The target is a phage tail assembly protein from an unclassified Mesorhizobium.

Target sequence: MADPEESAPKTARVVSSAPREKMVPLEFEVEFDGKTWTEVRIRRVSGKEVEDYMEALGRGERPMPPMFDFPLEIYEAMDDDDRLAIDEAVIPFLPRRLKAAAEQSPPAAGLTSDS

Starting binder: SLSAKEYVIIQTIERVKHANGGKLTPEQEKTIEELKAIEDDEEFARQSIEFIKKNVSSRQDRVFFFIFLKFIFDNFGLPSLYEIAFNALKELDQ

Computed backbone of the complex, before any changes:
């Protein structure tokens, strides 16, 4: 007898045909920490990672954007053309704030709006 | 929680300080107070960008600021201002 739709796992997983990360090739490779970096990873971030980033920003820290999944030293050393390519590549990976919170308090009308 | 404008002001201060040996000049402090008083969202974004371009020569710090602006404007649901930040980044290579 088949088990038709019975098993619901307790753990929720994101299921998507769209990539959750992208490897961006560097036109000019970078040596760091005993490794030659020919590409860097940009990835989508979780709601927790967004919250941690926002907390650091609000404390007046200068955190690296969490979509950059590589050492800051690589970003510091890479060619300006590669930095531009990275900056543009990250745009599709920018997170949106969680819709559930916005649905209950949805005031995104202007720069000075808050909930 | 902080508003988008509050995030921008905090980060503008910190990045100009970083570019100026950990301090703001009296002129920079005055400009920041003027930025805080701007009520028009587009003017605020444009003037904040101009202030960073004038006072932050490090490409890394400029780029991180413009990515931060894109992040904040997208996360606060301000896509029209997101376009202003994107154009500022493109002009950095001119």
């Amino acid at each position: 007898m088949a088990d038709p739709e019975e098993s619901a796992p307790k753990t929720a997983r994101v299921v998507s045909s769209a990539p959750r990360e992208k490897m961006v090739p560097l036109e000019f490779e970078v040596e760091f920490d005993g490794k030659t970096w020919t590409e860097v990873r940009i990835r989508r971030v979780s709601g927790k990672e967004v919250e941690d980033y926002m907390e650091a920003l609000g404390r007046g820290e200068r955190p690296m954007p969490p979509m950059f999944d590589f050492p800051l030293e690589i970003y510091e050393a890479m060619d300006d053309d590669d930095r531009l390519a990275i900056d543009e590549a990250v745009i599709p990976f920018l997170p949106r704030r969680l819709k559930a919170a916005a649905e209950q308090s949805p005031p995104a009308a202007g720069l000075t709006s808050d909930s | 929680s902080l508003s988008a404008k509050e995030y921008v002001i905090i980060q503008t201060i910190e990045r100009v300080k970083h570019a100026n040996g950990g301090k703001l000049t009296p002129e920079q402090e005055k400009t920041i107070e003027e930025l805080k008083a701007i009520e028009d969202d587009e003017e605020f974004a444009r003037q904040s960008i101009e202030f960073i371009k004038k006072n932050v020569s490090s490409r890394q710090d400029r780029v991180f600021f413009f990515i931060f602006l894109k992040f904040i404007f997208d996360n606060f649901g301000l896509p029209s201002l997101y376009e202003i930040a994107f154009n500022a980044l493109k002009e950095l290579d001119q």

All structures and binding effects described here are computed, not measured.

In the starting binder, Lys5 touches target Leu111 and shares a backbone hydrogen bond with it, while Leu78 rests against target Gly110 and Leu111. Does p.Lys5Leu + p.Leu78Glu give the target a stronger partner?

Prediction: No, a far weaker one, so the start remains the running best. No reliable bound arrangement emerges. A charge beside a leucine may be costly, but neither replacement is tested alone.

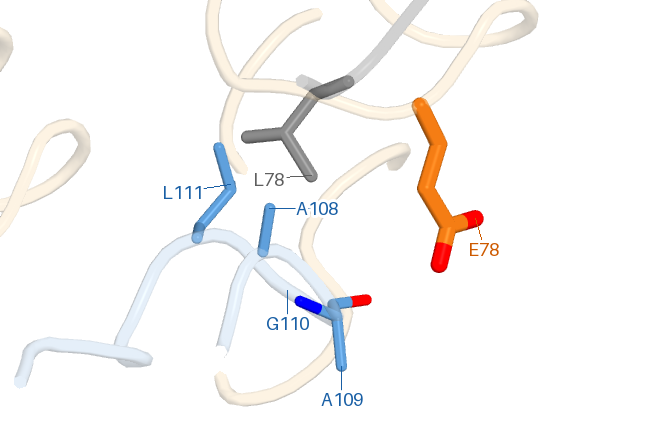
Replacement p.Leu78Glu on the earlier pose, with the old side chain gray, the new one orange and target Gly110 and Leu111 blue. Throughout, dashed lines are the polar contacts of just the one model drawn; the description keeps to bonds found in a majority of the models.

Binder Ser3 lies in a loop against target Thr112. Judge p.Ser3Asn: does binding drop?

Prediction: Yes, it drops sharply. The variant cannot be placed with confidence, leaving no contacts to explain so large an effect.

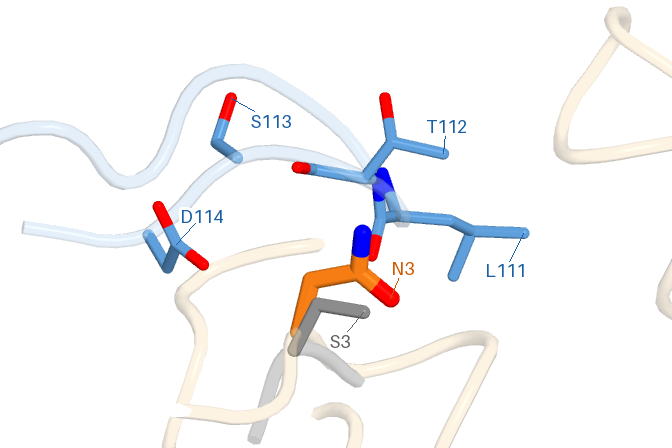
Replacement p.Ser3Asn on the earlier pose, near target Thr112.

Binder Phe64, in helix 4, nestles among target Met64, Pro65, Phe68, Leu72 and Tyr75. Rank p.Phe64Glu against the running best: which binds more strongly?

Prediction: The running best, by far. The variant finds no convincing pose, probably because this hydrophobic pocket cannot compensate a carboxylate for losing its surrounding water.

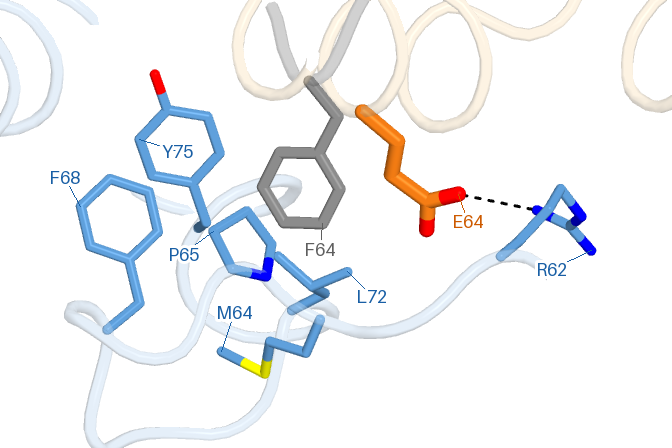
Replacement p.Phe64Glu among target Met64, Pro65, Phe68, Leu72 and Tyr75.

Binder Arg15, in helix 1, touches target Arg62, and Asp93, in helix 5, touches target Leu84. What happens to binding with p.Arg15Asn + p.Asp93Leu?

Prediction: Binding increases greatly, and both replacements enter the running best. Asn15 hydrogen-bonds to target Arg62, which binder Glu14 now also touches, and Leu93 lies against target Asp87 and Glu88. Binder Ser3 and Lys5 lose their contacts. Each replacement may relieve repulsion between like charges, though their shares cannot be separated.

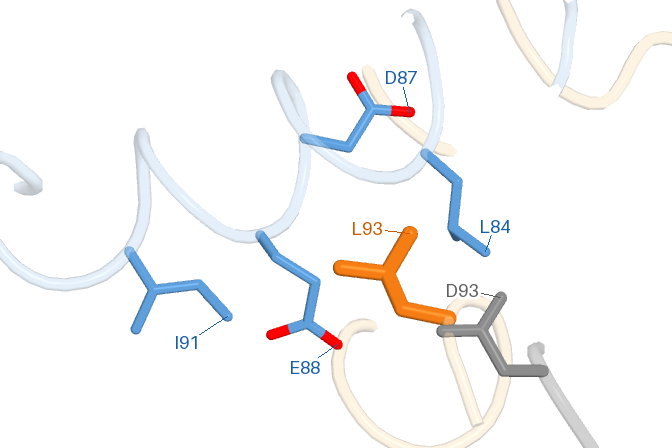
Replacement p.Asp93Leu near target Leu84, Asp87, Glu88 and Ile91, with the old binder overlaid on the new pose.

Binder Phe64 fills its hydrophobic pocket, while Phe76, also in helix 4, only grazes target Met54. Does p.Phe64Leu + p.Phe76Ser make a stronger partner than the running best?

Prediction: No, a much weaker one. Leu64 keeps target Pro65, Phe68 and Tyr75 but misses Met64 and Leu72. Ser76 makes no lasting contact, and binder Asn75 loses target Met54. An underfilled pocket is plausible, although losing Phe76 may also matter.

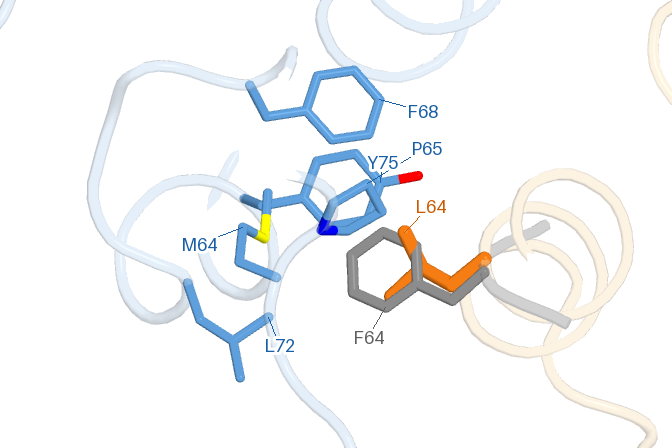
Replacement p.Phe64Leu among target Met64, Pro65, Phe68, Leu72 and Tyr75.

Binder Asp61, in helix 4, forms a salt bridge with target Arg62. Judge p.Asp61Glu: does binding drop?

Prediction: Yes, steeply, and no dependable pose remains. The charge is unchanged, which suggests that the site cannot accommodate glutamate's extra length.

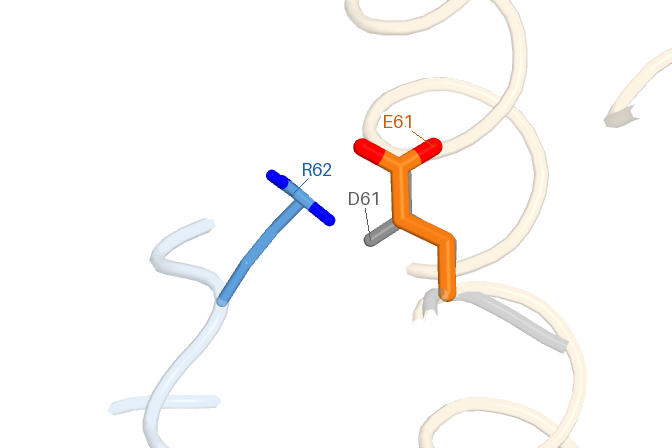
Replacement p.Asp61Glu on the earlier pose, beside target Arg62.

Binder Phe68, in helix 4, presses against target Leu57. Which binds more strongly, p.Phe68Ala or the running best?

Prediction: The variant appears stronger and becomes the running best. Ala68 still touches target Leu57, and binder Ile72 now reaches it too. Removing the bulky ring probably lets the surfaces settle together.

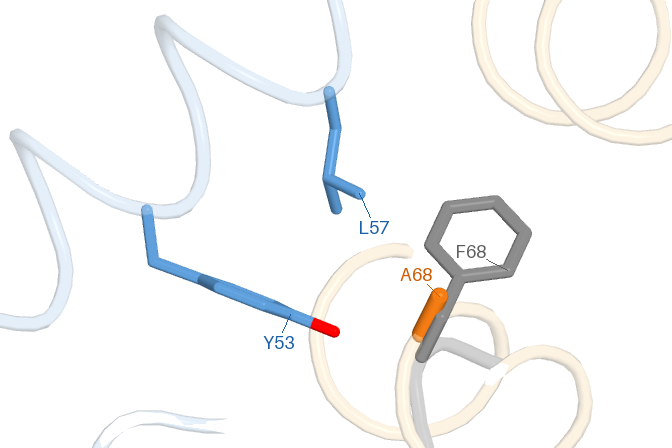
Replacement p.Phe68Ala beside target Tyr53 and Leu57.

Binder Ala68 meets target Leu57, while the binder's loop residue Leu78 now just brushes target Leu98. What happens to binding with p.Ala68Lys + p.Leu78Ala?

Prediction: Binding decreases greatly, with no trustworthy pose. A long, charged lysine probably fits poorly against target Leu57, but its effect is not isolated.

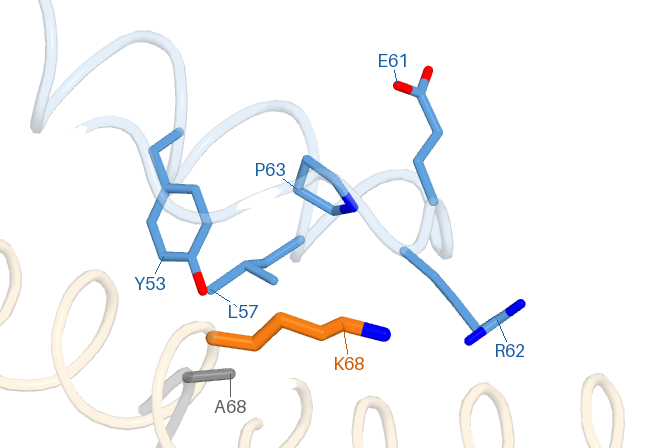
Replacement p.Ala68Lys on the earlier pose, near target Tyr53, Leu57 and Arg62.

Binder Thr12, in helix 1, has no persistent contact with the target. Does p.Thr12Val give the target a stronger partner?

Prediction: No, an equivalent one, and the running best stands. The similarly sized valine also stays clear of the target, which likely explains the tolerance.

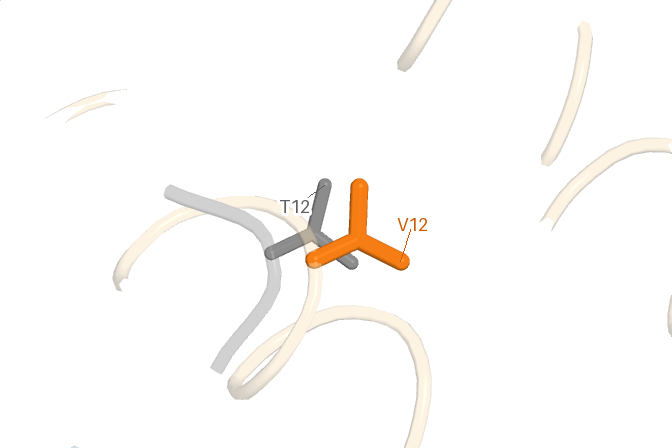
Replacement p.Thr12Val, with no target residue close enough to draw.

Binder Leu78 sits at the fringe of the interface, skimming target Leu98. Judge p.Leu78Ile: does binding drop?

Prediction: No, it holds steady, and Leu78 stays. Ile78 makes no regular contact, binder Tyr82 loses its hydrogen bond to target Pro95, and binder Phe86 leaves target Leu94. These contacts seem to be dispensable.

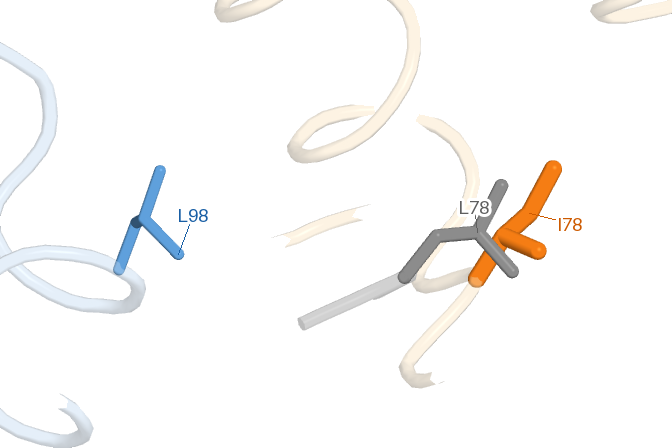
Replacement p.Leu78Ile near target Leu98.

Binder Gln11, in helix 1, leans on target Leu57 and hydrogen-bonds to the target backbone at Leu57 and Glu61. Rank p.Gln11Tyr against the running best: which binds more strongly?

Prediction: Neither; they look equivalent, so Gln11 remains. Tyr11 gives up the hydrogen bonds but lies against target Leu57 and Arg62, perhaps compensating with its broad ring.

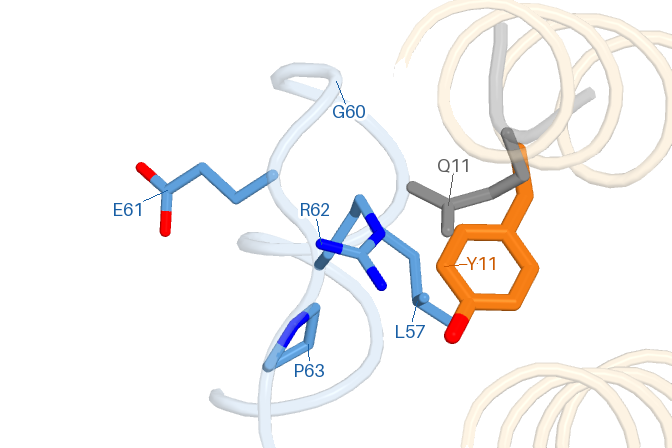
Replacement p.Gln11Tyr near target Leu57, Glu61 and Arg62.

Binder Tyr7, in helix 1, covers target Met54, Leu57 and Gly58, and Val63, in helix 4, touches target Asp87. Suppose p.Tyr7His + p.Val63Met is introduced: what happens to binding?

Prediction: Binding stays put, and neither replacement is kept. His7 retains target Met54 and Leu57, and Met63 retains target Asp87, although binder Arg59 loses its salt bridge to target Asp80. Preserving most of the packing appears sufficient.

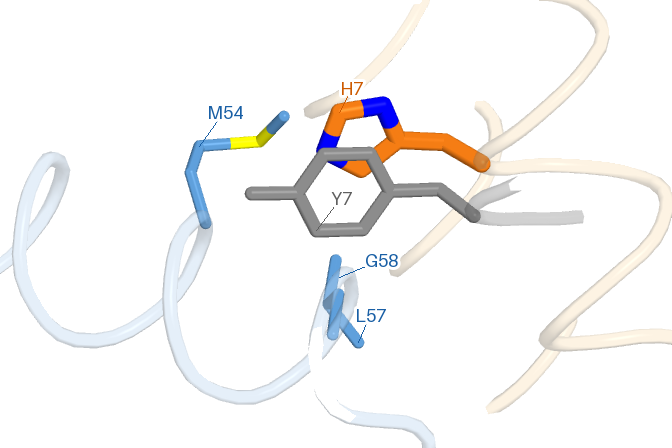
Replacement p.Tyr7His beside target Met54, Leu57 and Gly58.

Binder Glu14, in helix 1, contacts target Gly60 and Arg62. Binder Tyr82, in helix 5, rests on target Pro95 and Leu98 and hydrogen-bonds to the proline's backbone. Does p.Glu14Thr + p.Tyr82Ile make a stronger partner?

Prediction: No, a comparable one, leaving the running best unchanged. Thr14 keeps both neighbors and adds a hydrogen bond to the backbone of target Gly60. Ile82 loses steady contact, and binder Asp74 loses its salt bridge to target Arg97, but binder Lys70 now bonds to the backbone of target Pro95. Gains and losses may cancel.

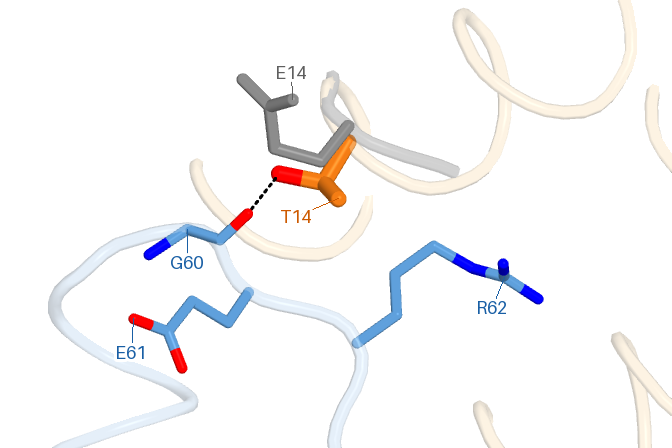
Replacement p.Glu14Thr beside target Gly60, Glu61 and Arg62.

Binder Gln11 bonds to the target backbone at Leu57 and Glu61, while binder Phe64 occupies the hydrophobic pocket. Judge p.Gln11Arg + p.Phe64Ala: does binding drop?

Prediction: Yes, it drops. Arg11 preserves the glutamine's contacts, but Ala64 merely grazes target Tyr53, and binder Asn15 and His18 lose their hydrogen bonds to target Arg62. The emptied pocket is the likelier cause, in line with the other Phe64 variants, though Arg11 may contribute.

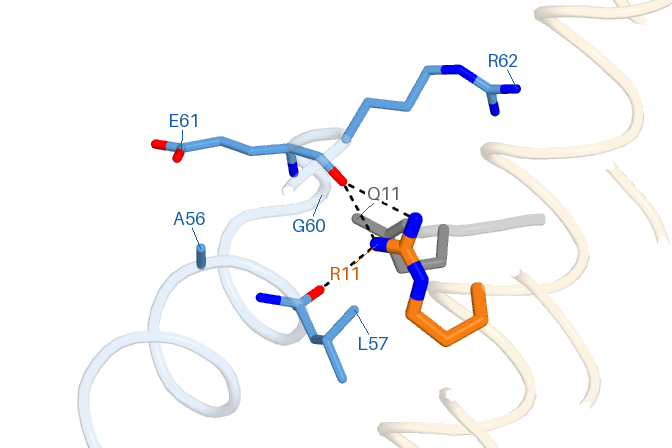
Replacement p.Gln11Arg near target Leu57, Glu61 and Arg62.

Binder Gln60, in helix 4, lies against target Tyr75, and binder Leu78 brushes target Leu98. Which binds more strongly, p.Gln60Arg + p.Leu78Lys or the running best?

Prediction: They look alike, so the running best stays. Arg60 keeps target Tyr75 and gains a salt bridge with target Glu76, but repulsion from nearby target Arg62 may offset that gain. Lys78 remains at the fringe.

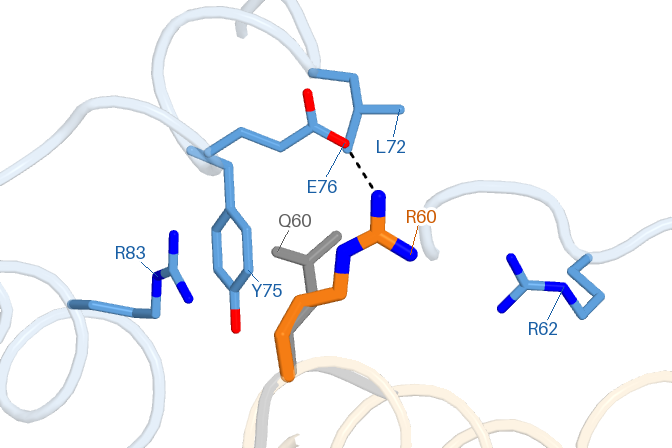
Replacement p.Gln60Arg among target Arg62, Tyr75 and Glu76.

Binder Asp74, in helix 4, touches target Pro95, Arg97 and Leu98, hydrogen-bonds to the backbone of the latter two and forms a salt bridge with the arginine. What happens to binding with p.Asp74Glu?

Prediction: Binding is about the same, and Asp74 is retained. Glu74 touches target Pro95, Arg96 and Arg97 and keeps the backbone hydrogen bonds without the salt bridge, suggesting that the bridge is not essential.

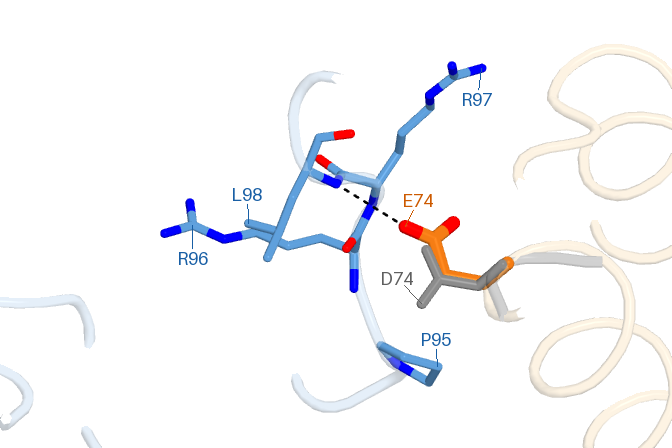
Replacement p.Asp74Glu beside target Pro95, Arg96, Arg97 and Leu98.

The best design overall carries p.Arg15Asn + p.Phe68Ala + p.Asp93Leu. It has a confidently modelled interface and is predicted to bind far better than the start.

Final binder: SLSAKEYVIIQTIENVKHANGGKLTPEQEKTIEELKAIEDDEEFARQSIEFIKKNVSSRQDRVFFFIALKFIFDNFGLPSLYEIAFNALKELLQ

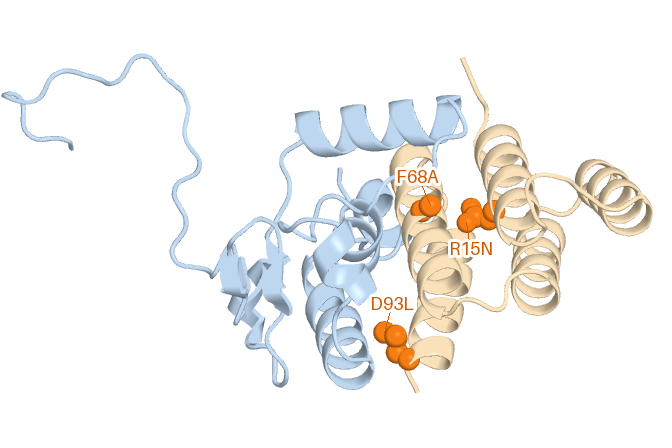
The final complex, with the target pale blue, the binder pale orange and side chains that differ from the start as orange spheres.

The predictions favor an interface built around binder helix 4, with a large aromatic at 64 to fill the target's hydrophobic pocket, a small side chain at 68 against target Leu57, and a short acidic one at 61 facing target Arg62. Binder Phe71 also makes broad hydrophobic contact, though it is never varied. Taken together, neutral Asn15 and Leu93 are preferred to residues that repeat the charge of the target surface opposite.

Binder positions 7, 11, 12, 14, 60, 63, 74, 78 and 82 each accept some change without predicted gain. The predictions argue against shrinking or charging position 64, putting bulk at 68, lengthening Asp61 and, at least in the starting binder, replacing Ser3 with asparagine.